# Fitting a helical minibinder to a GTP pyrophosphokinase

The surface in question, on GTP pyrophosphokinase from Enterococcus hulanensis, mixes exposed hydrophobic side chains with amides and charges. A binder must cover the greasy parts while compensating any polar group it takes away from water. Ours is a helical minibinder of 91 residues.

Target sequence: MRQVSKDLLNAKKIAHKVHYGQVDKAGIAYFEHVKFVSDLGETLDEKIVGYLHDVIEDSEMTIEGLNEYGFSNDILNAIEAITRKKDESWNKYICRVFNNLLATKVKLNDLTHNSDLTRITSPKKVDYDRLAKYKKAIAKLEKVINETNRTLSRLH

Starting binder: SAAEELEELFEFADEVFRRLDRLVRASRDPEDREEFRRLARLKREADEARERFRRRGRDDRESIERDISRMEDITFEMALLRREVLARRRR

The two are predicted to dock like this:
């Protein structure tokens, strides 16, 4: 039986509070999205960042506020990297995300969930256009992960 | 607008290219020679997109949207190449 860490429980509580009453594009409680992204995580850190990946964008939460909960610098740096900046173009944002491997893996999970059109009743052109954009980003993030693994293999 | 988005991509490509070109020119590492060839190819493709934009104008939405897609791929590849070069040199 897998032990649940204090950091994971805190991340879940923060996300539940921050996203309370918020719905996604499909009309589903936004907490279900961040939970799904967390569940796709393979490591504890990926699960924690999965819960928290939108809390700064969607609330008054700050990196300093999250630091007070005792999250590691690796987690805080990934949350900062995955948070889109004001006036940052999509392409520039994605290129910035891939400089942080943890953020890359969580963003891949985020886009995977957001690319599931079965969650949308009667998808329209805008939904298909968004899907095309997300699939391109998924391919790019997968390439970054593959290139990082290839680089690490050459060091050994 | 689409035209403004494409112009921003040209500027981003110029920025990443200049930084990476300086880094590669300063290197004596033979592996950087292959990366320089990749960078040169990407620069040529970006210049071709810039020339198409100049020639076809700001109102050719389909040409602009195709070149936005191409420039997104080009800027991504340049940025990835820069990441690979910097990572190798930290070792």
């Amino acid at each position: 039986m897998r032990q649940v860490s204090k950091d994971l429980l805190n991340a879940k509580k923060i996300a539940h509070k921050v996203h309370y009453g918020q719905v996604d594009k499909a009309g589903i409680a936004y907490f279900e999205h961040v939970k799904f992204v967390s569940d796709l995580g393979e490591t504890l850190d990926e699960k924690i960042v999965g819960y928290l990946h939108d809390v700064i964008e969607d609330s008054e939460m700050t990196i300093e506020g999250l630091n007070e909960y005792g999250f590691s610098n690796d987690i805080l740096n990934a949350i900062e990297a995955i948070t889109r900046k004001k006036d940052e173009s999509w392409n520039k944002y994605i290129c910035r995300v891939f400089n942080n491997l943890l953020a890359t893996k969580v963003k891949l999970n985020d886009l995977t969930h957001n690319s599931d059109l079965t969650r949308i009743t009667s998808p329209k052109k805008v939904d298909y256009d968004r899907l095309a954009k997300y699939k391109k980003a998924i391919a790019k993030l997968e390439k970054v992960i593959n290139e990082t693994n290839r680089t690490l293999s050459r060091l050994h | 607008s689409a035209a403004e988005e494409l112009e921003e991509l040209f500027e981003f490509a110029d920025e990443v290219f200049r930084r990476l070109d300086r880094l590669v020119r300063a290197s004596r590492d033979p592996e950087d020679r292959e990366e320089f060839r990749r960078l040169a190819r990407l620069k040529r493709e970006a210049d071709e997109a810039r020339e198409r934009f100049r020639r076809r104008g700001r109102d050719d939405r389909e040409s602009i949207e195709r070149d936005i897609s191409r420039m997104e791929d080009i800027t991504f590849e340049m940025a990835l190449l820069r990441r690979e070069v910097l990572a190798r040199r930290r070792r």

All structures and outcomes here are computed, and none has been confirmed by experiment. Each variant alters the working design, meaning the best so far, which stays in place unless changes are carried forward.

## 1. E72→L and A79→S

In the binder's third helix, E72 rests against target N91 and forms a salt bridge with K136, while A79 lies on target F98. What outcome would you anticipate from E72→L with A79→S?

A large decline in predicted binding, with no reliable placement on the target. The lost charge pair or a hydroxyl beside an aromatic ring could be responsible.

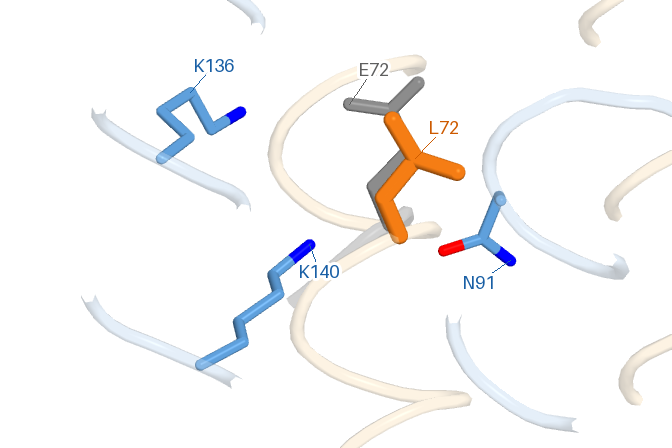
E72→L on the earlier pose near N91, K136 and K140, with the old side chain gray, the new one orange and target residues blue. These views use one predicted model apiece and draw its polar contacts as dashes; the text goes by what most predictions agree on, which may be fewer bonds.

## 2. E72→Q, E77→P and L80→I

Binder E72 pairs with target K136 and E77 with K143, while L80 leans on target K143 and E147. What verdict would you give E72→Q, E77→P and L80→I together?

Strongly unfavourable: predicted binding falls and the pose becomes uncertain. Proline tends to disrupt helices, but its effect cannot be separated from the others.

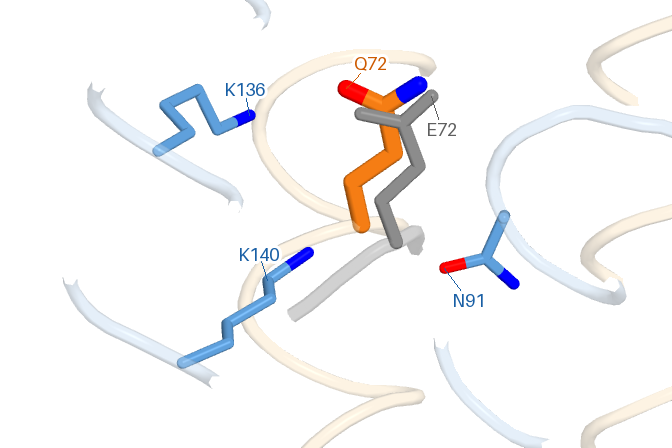
E72→Q on the earlier pose, with target N91, K136 and K140.

## 3. E84→H

Binder E84, in the third helix, sits close to the like-charged target E147. Is the interaction likely to be reinforced by E84→H?

No, it is likely left as is. Histidine only grazes E147, which suggests the repulsion costs little.

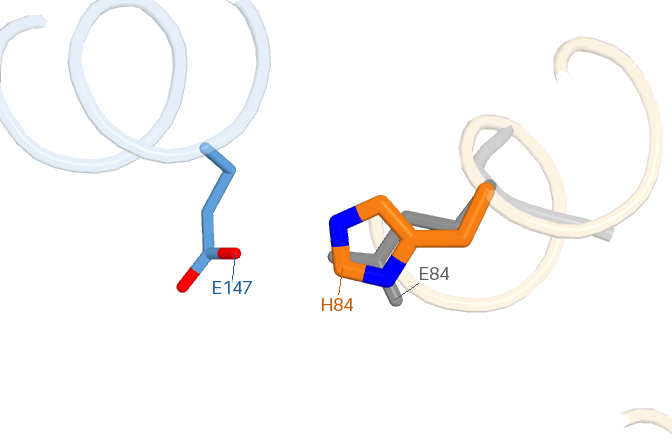
E84→H beside target E147.

## 4. L80→I

Binder L80 lies against target K143 and E147. Does L80→I alone make the binder stickier?

No, it is predicted to be far less sticky, and no dependable pose emerges. Isoleucine branches closer to the backbone, and this particular interface may be sensitive to that shape, though the contacts offer no explanation.

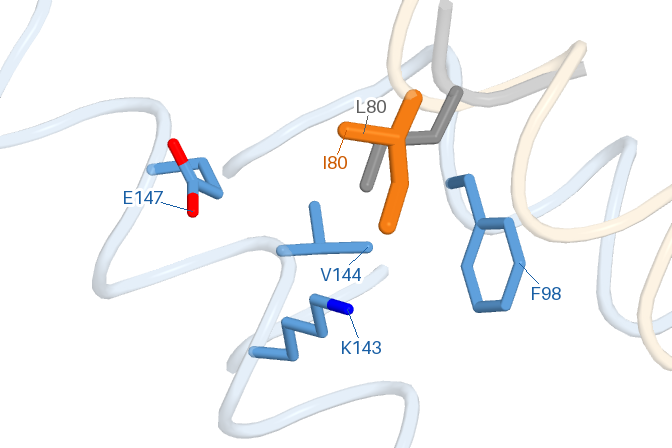
L80→I among target F98, K143, V144 and E147.

## 5. I64→T and R91→A

Binder I64, in the third helix, has no lasting target contact, and the terminal R91 touches target L155. Suppose I64→T and R91→A were present: would the binder be poorer?

No, it is predicted to be about as good as before. T64 stays out of contact and alanine still reaches L155, so the long arginine seems dispensable.

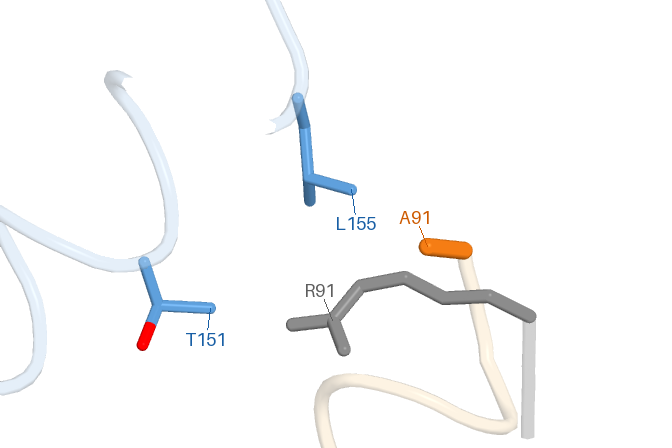
R91→A near target T151 and L155.

## 6. E77→H

Binder E77 forms a salt bridge with target K143. Can you determine whether binding rises after E77→H?

It falls in the prediction, and the placement becomes doubtful. A mostly neutral histidine probably cannot replace the charge pairing in this pose.

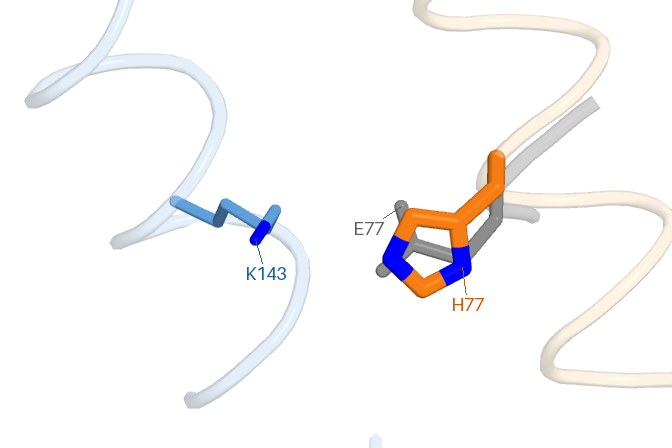
E77→H beside target K143.

## 7. F12→S, E77→D and R83→S

Binder F12, in the first helix, covers target C95, and E77 pairs with target K143. Binder R83, in the third, lies on target F98 and hydrogen bonds to its backbone and to T148. What would you anticipate from F12→S, E77→D and R83→S?

A steep decline in predicted binding, without a trustworthy pose. Every replacement is shorter, so together they may fail to reach their partners.

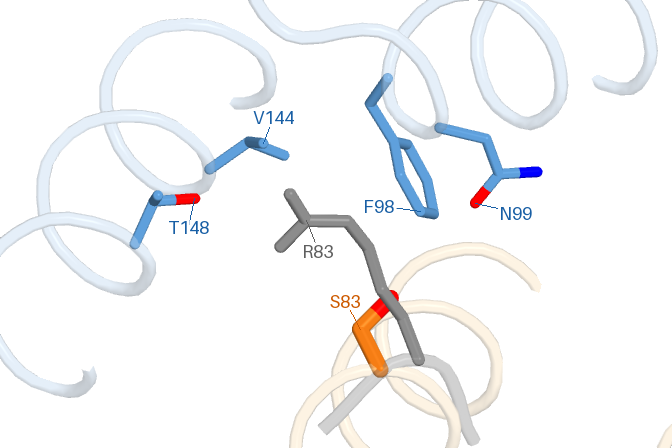
R83→S on the earlier pose, with target F98, N99, V144 and T148.

## 8. F12→H, E72→M and R83→H

Binder F12 covers target C95, E72 meets target N91 and K136, and R83 engages target F98 and T148. What is your verdict on F12→H, E72→M and R83→H?

Strongly favourable: predicted binding goes up, and all three are carried forward. The pose shifts. H12 nestles against target K92, C95 and R96, and M72 spans target N91, C95 and K140. H83 keeps the hydrogen bond to the target's F98 backbone and lies along N99, N100 and L101.

Binder E5 now contacts target S89 and hydrogen bonds to N91, while the T75 bond to target N91 and the E77 bridge to target K143 disappear. Broader packing plausibly outweighs these losses, but no single change can take the credit.

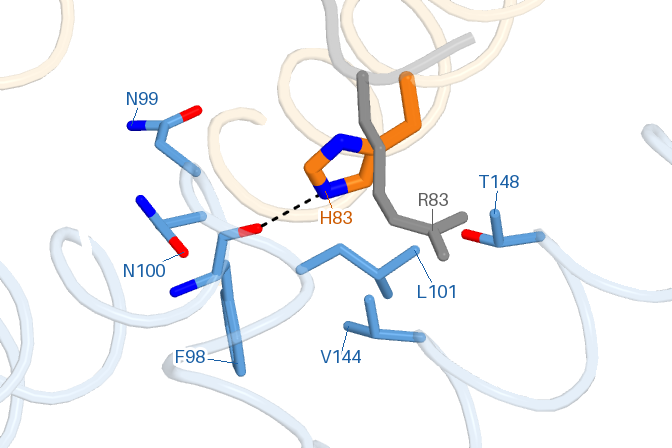
R83→H, with the old binder laid onto the new pose, near target F98, N99, N100, L101, V144 and T148.

## 9. L80→D

Binder L80 now rests on target V144 and E147. Is the interaction likely to be reinforced by L80→D?

No, it is likely undermined severely, and no convincing pose remains. A carboxylate would be a poor neighbour for both a greasy valine and another acid.

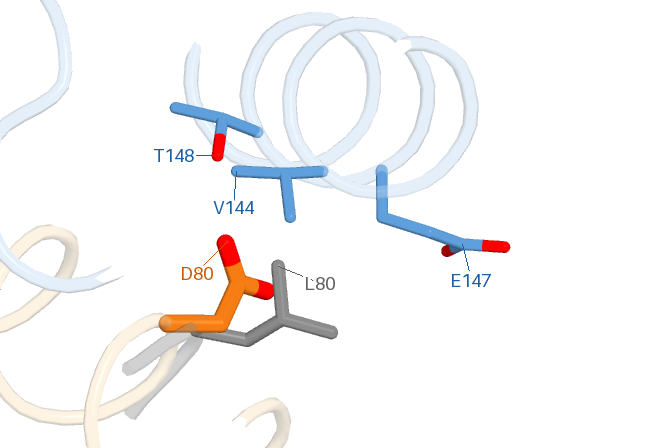
L80→D on the earlier pose, with target V144, E147 and T148.

## 10. V16→T and T75→N

Binder V16, in the first helix, just brushes target N99, and T75, in the third, sits on target C95. Do V16→T and T75→N make the binder stickier?

Yes, it is predicted to be stickier, and both are carried forward. T16 and binder H12 now hydrogen bond to target N99, while N75 stays on C95. A few contacts lapse, including binder E8's bond to the target's S89 backbone. Satisfying the N99 amide may explain the gain, although neither change is tested alone.

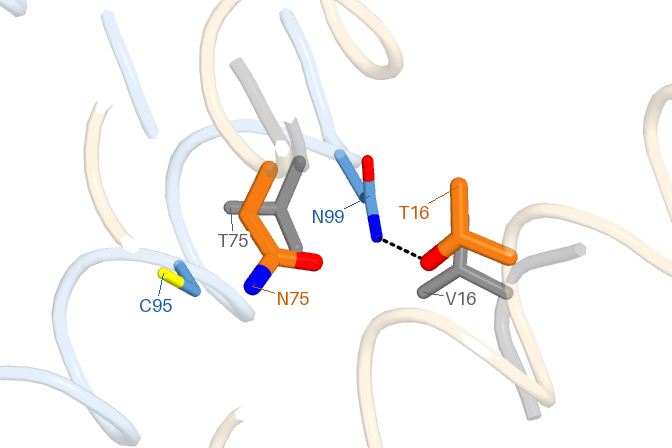
T75→N and V16→T with target C95 and N99.

## 11. E8→Q

Binder E8, in the first helix, hydrogen bonds to target S89 and lies against K92. Suppose E8→Q were present: would the binder be poorer?

No, it is predicted to be better, and Q8 is carried forward. Glutamine keeps those contacts and adds hydrogen bonds to the target backbone at D87 and S89. Its amide can donate to carbonyls, which a carboxylate cannot, and probably sits more comfortably beside this acidic loop. Binder E5 also gains a bond to the target's N91 backbone.

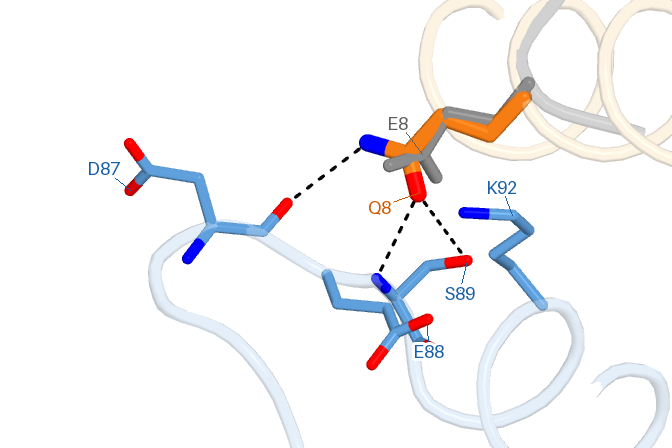
E8→Q with target D87, E88, S89 and K92.

## 12. L80→I

In the current working design, L80 contacts target V144 and E147. Can you determine whether binding rises after L80→I here?

It stays flat in the prediction. Isoleucine keeps the same partners, and binder E84 gains a hydrogen bond to target T151. The contrast with variant 4 suggests that tolerance depends on the pose and the surrounding interface.

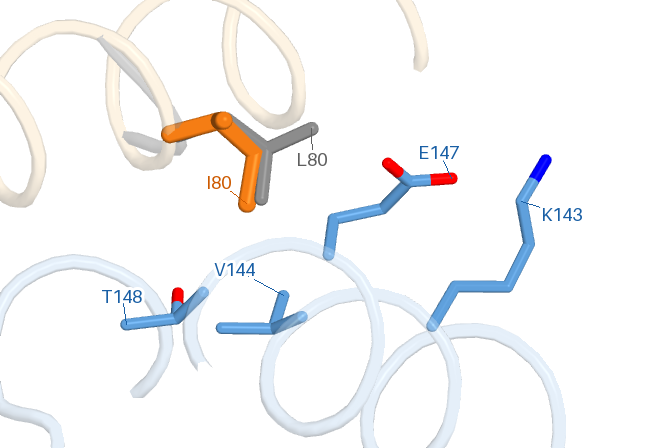
L80→I among target K143, V144, E147 and T148.

## 13. E84→H

Binder E84 now touches target T151 and forms a salt bridge with R154. What would you anticipate from E84→H?

Essentially no change in predicted binding. Histidine rests on target T151 and L155, perhaps trading the charge pair for packing of similar worth.

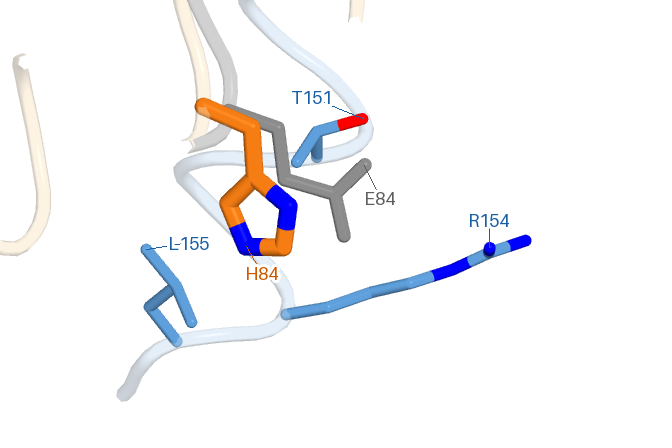
E84→H near target T151, R154 and L155.

## 14. E5→H, H12→D and N75→Y

Binder E5 hydrogen bonds to target N91, H12 bonds to target N99 and the C95 backbone, and N75 sits on target C95. What verdict would you give E5→H, H12→D and N75→Y?

Strongly unfavourable: predicted binding drops, leaving no reliable pose. Broken hydrogen bonds or crowding by tyrosine could each contribute.

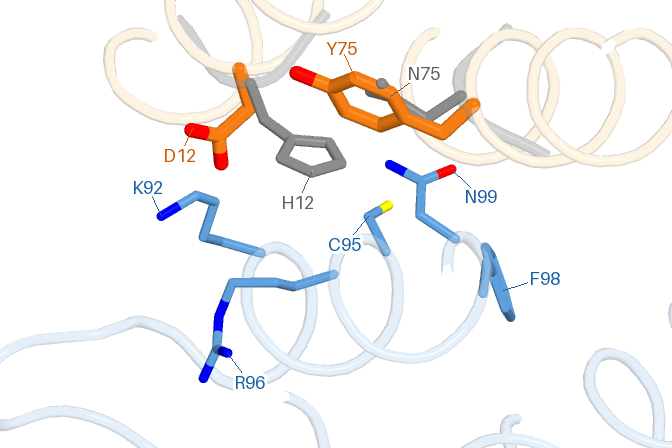
H12→D and N75→Y on the earlier pose, with target K92, C95, R96, F98 and N99.

## 15. F76→D and R82→K

In the third helix, binder F76 lies against target F98, K143 and V144, and R82 hydrogen bonds to the target's N99 backbone. Is the interaction likely to be reinforced by F76→D with R82→K?

No, it is likely much undermined. The binder is modelled in a different pose, where D76 bonds to target H16 near the like-charged E32 and K82 has no stable partner. Losing the aromatic ring is a plausible cause, but is not isolated.

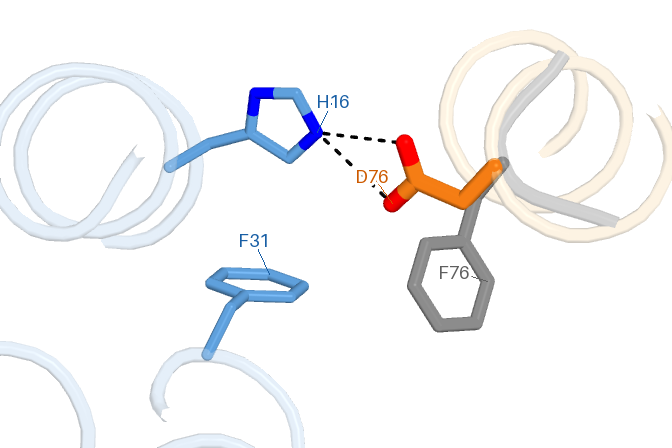
F76→D, with the old binder laid onto the new pose, near target H16 and F31.

## 16. R82→L

Binder R82 hydrogen bonds to the backbone of target N99. Does R82→L make the binder stickier?

Yes, it is predicted to be stickier, and L82 is carried forward. Leucine rests against N99, while binder D73 loses its salt bridge to target K140. Compact packing may be worth more than a hydrogen bond from a flexible arginine.

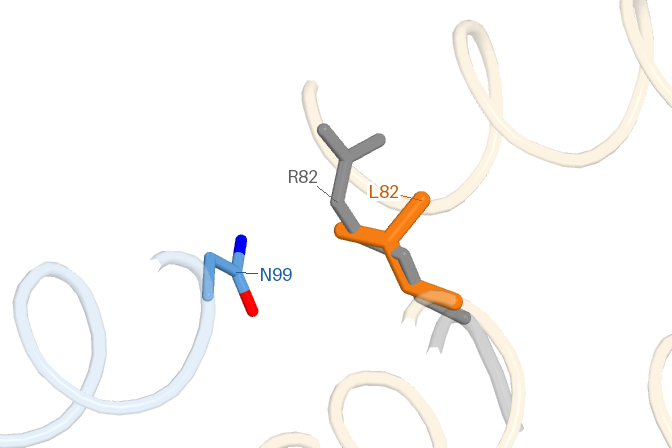
R82→L beside target N99.

## What this target wants

Variant 16 is the best overall, combining E8→Q, F12→H, V16→T, E72→M, T75→N, R82→L and R83→H. Its interface is confidently modelled, and its predicted binding is far better than at the start.

Final binder: SAAEELEQLFEHADETFRRLDRLVRASRDPEDREEFRRLARLKREADEARERFRRRGRDDRESIERDISRMMDINFEMALLLHEVLARRRR

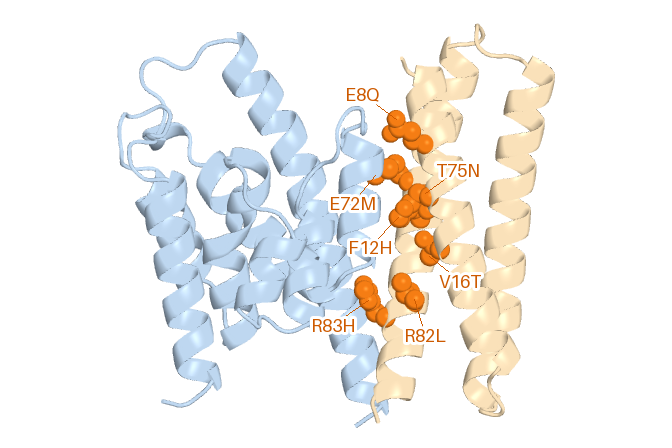
The final complex, with the target pale blue, the binder pale orange and side chains that differ from the start as orange spheres.

On the binder's first helix, the predictions favor hydrogen-bonding side chains: E5 at target N91, Q8 at the target's D87–S89 loop, and H12 and T16 at target N99. On the third helix they favor mostly hydrophobic packing, with M72 by target C95, F76 and A79 on target F98, leucine or isoleucine at 80 on target V144, and L82 on target N99. Binder N75 adds contact with target C95, and H83 bonds to the target's F98 backbone. Several of these residues arrive in groups or are never varied alone, so their individual worth is uncertain.

Binder positions 84 and 91 appear tolerant, and the starting salt bridges prove expendable once the pose shifts. The predictions argue against an acid at binder position 80 and, less directly, against acids at 12 or 76, proline within the third helix, and shortening several contact residues at once.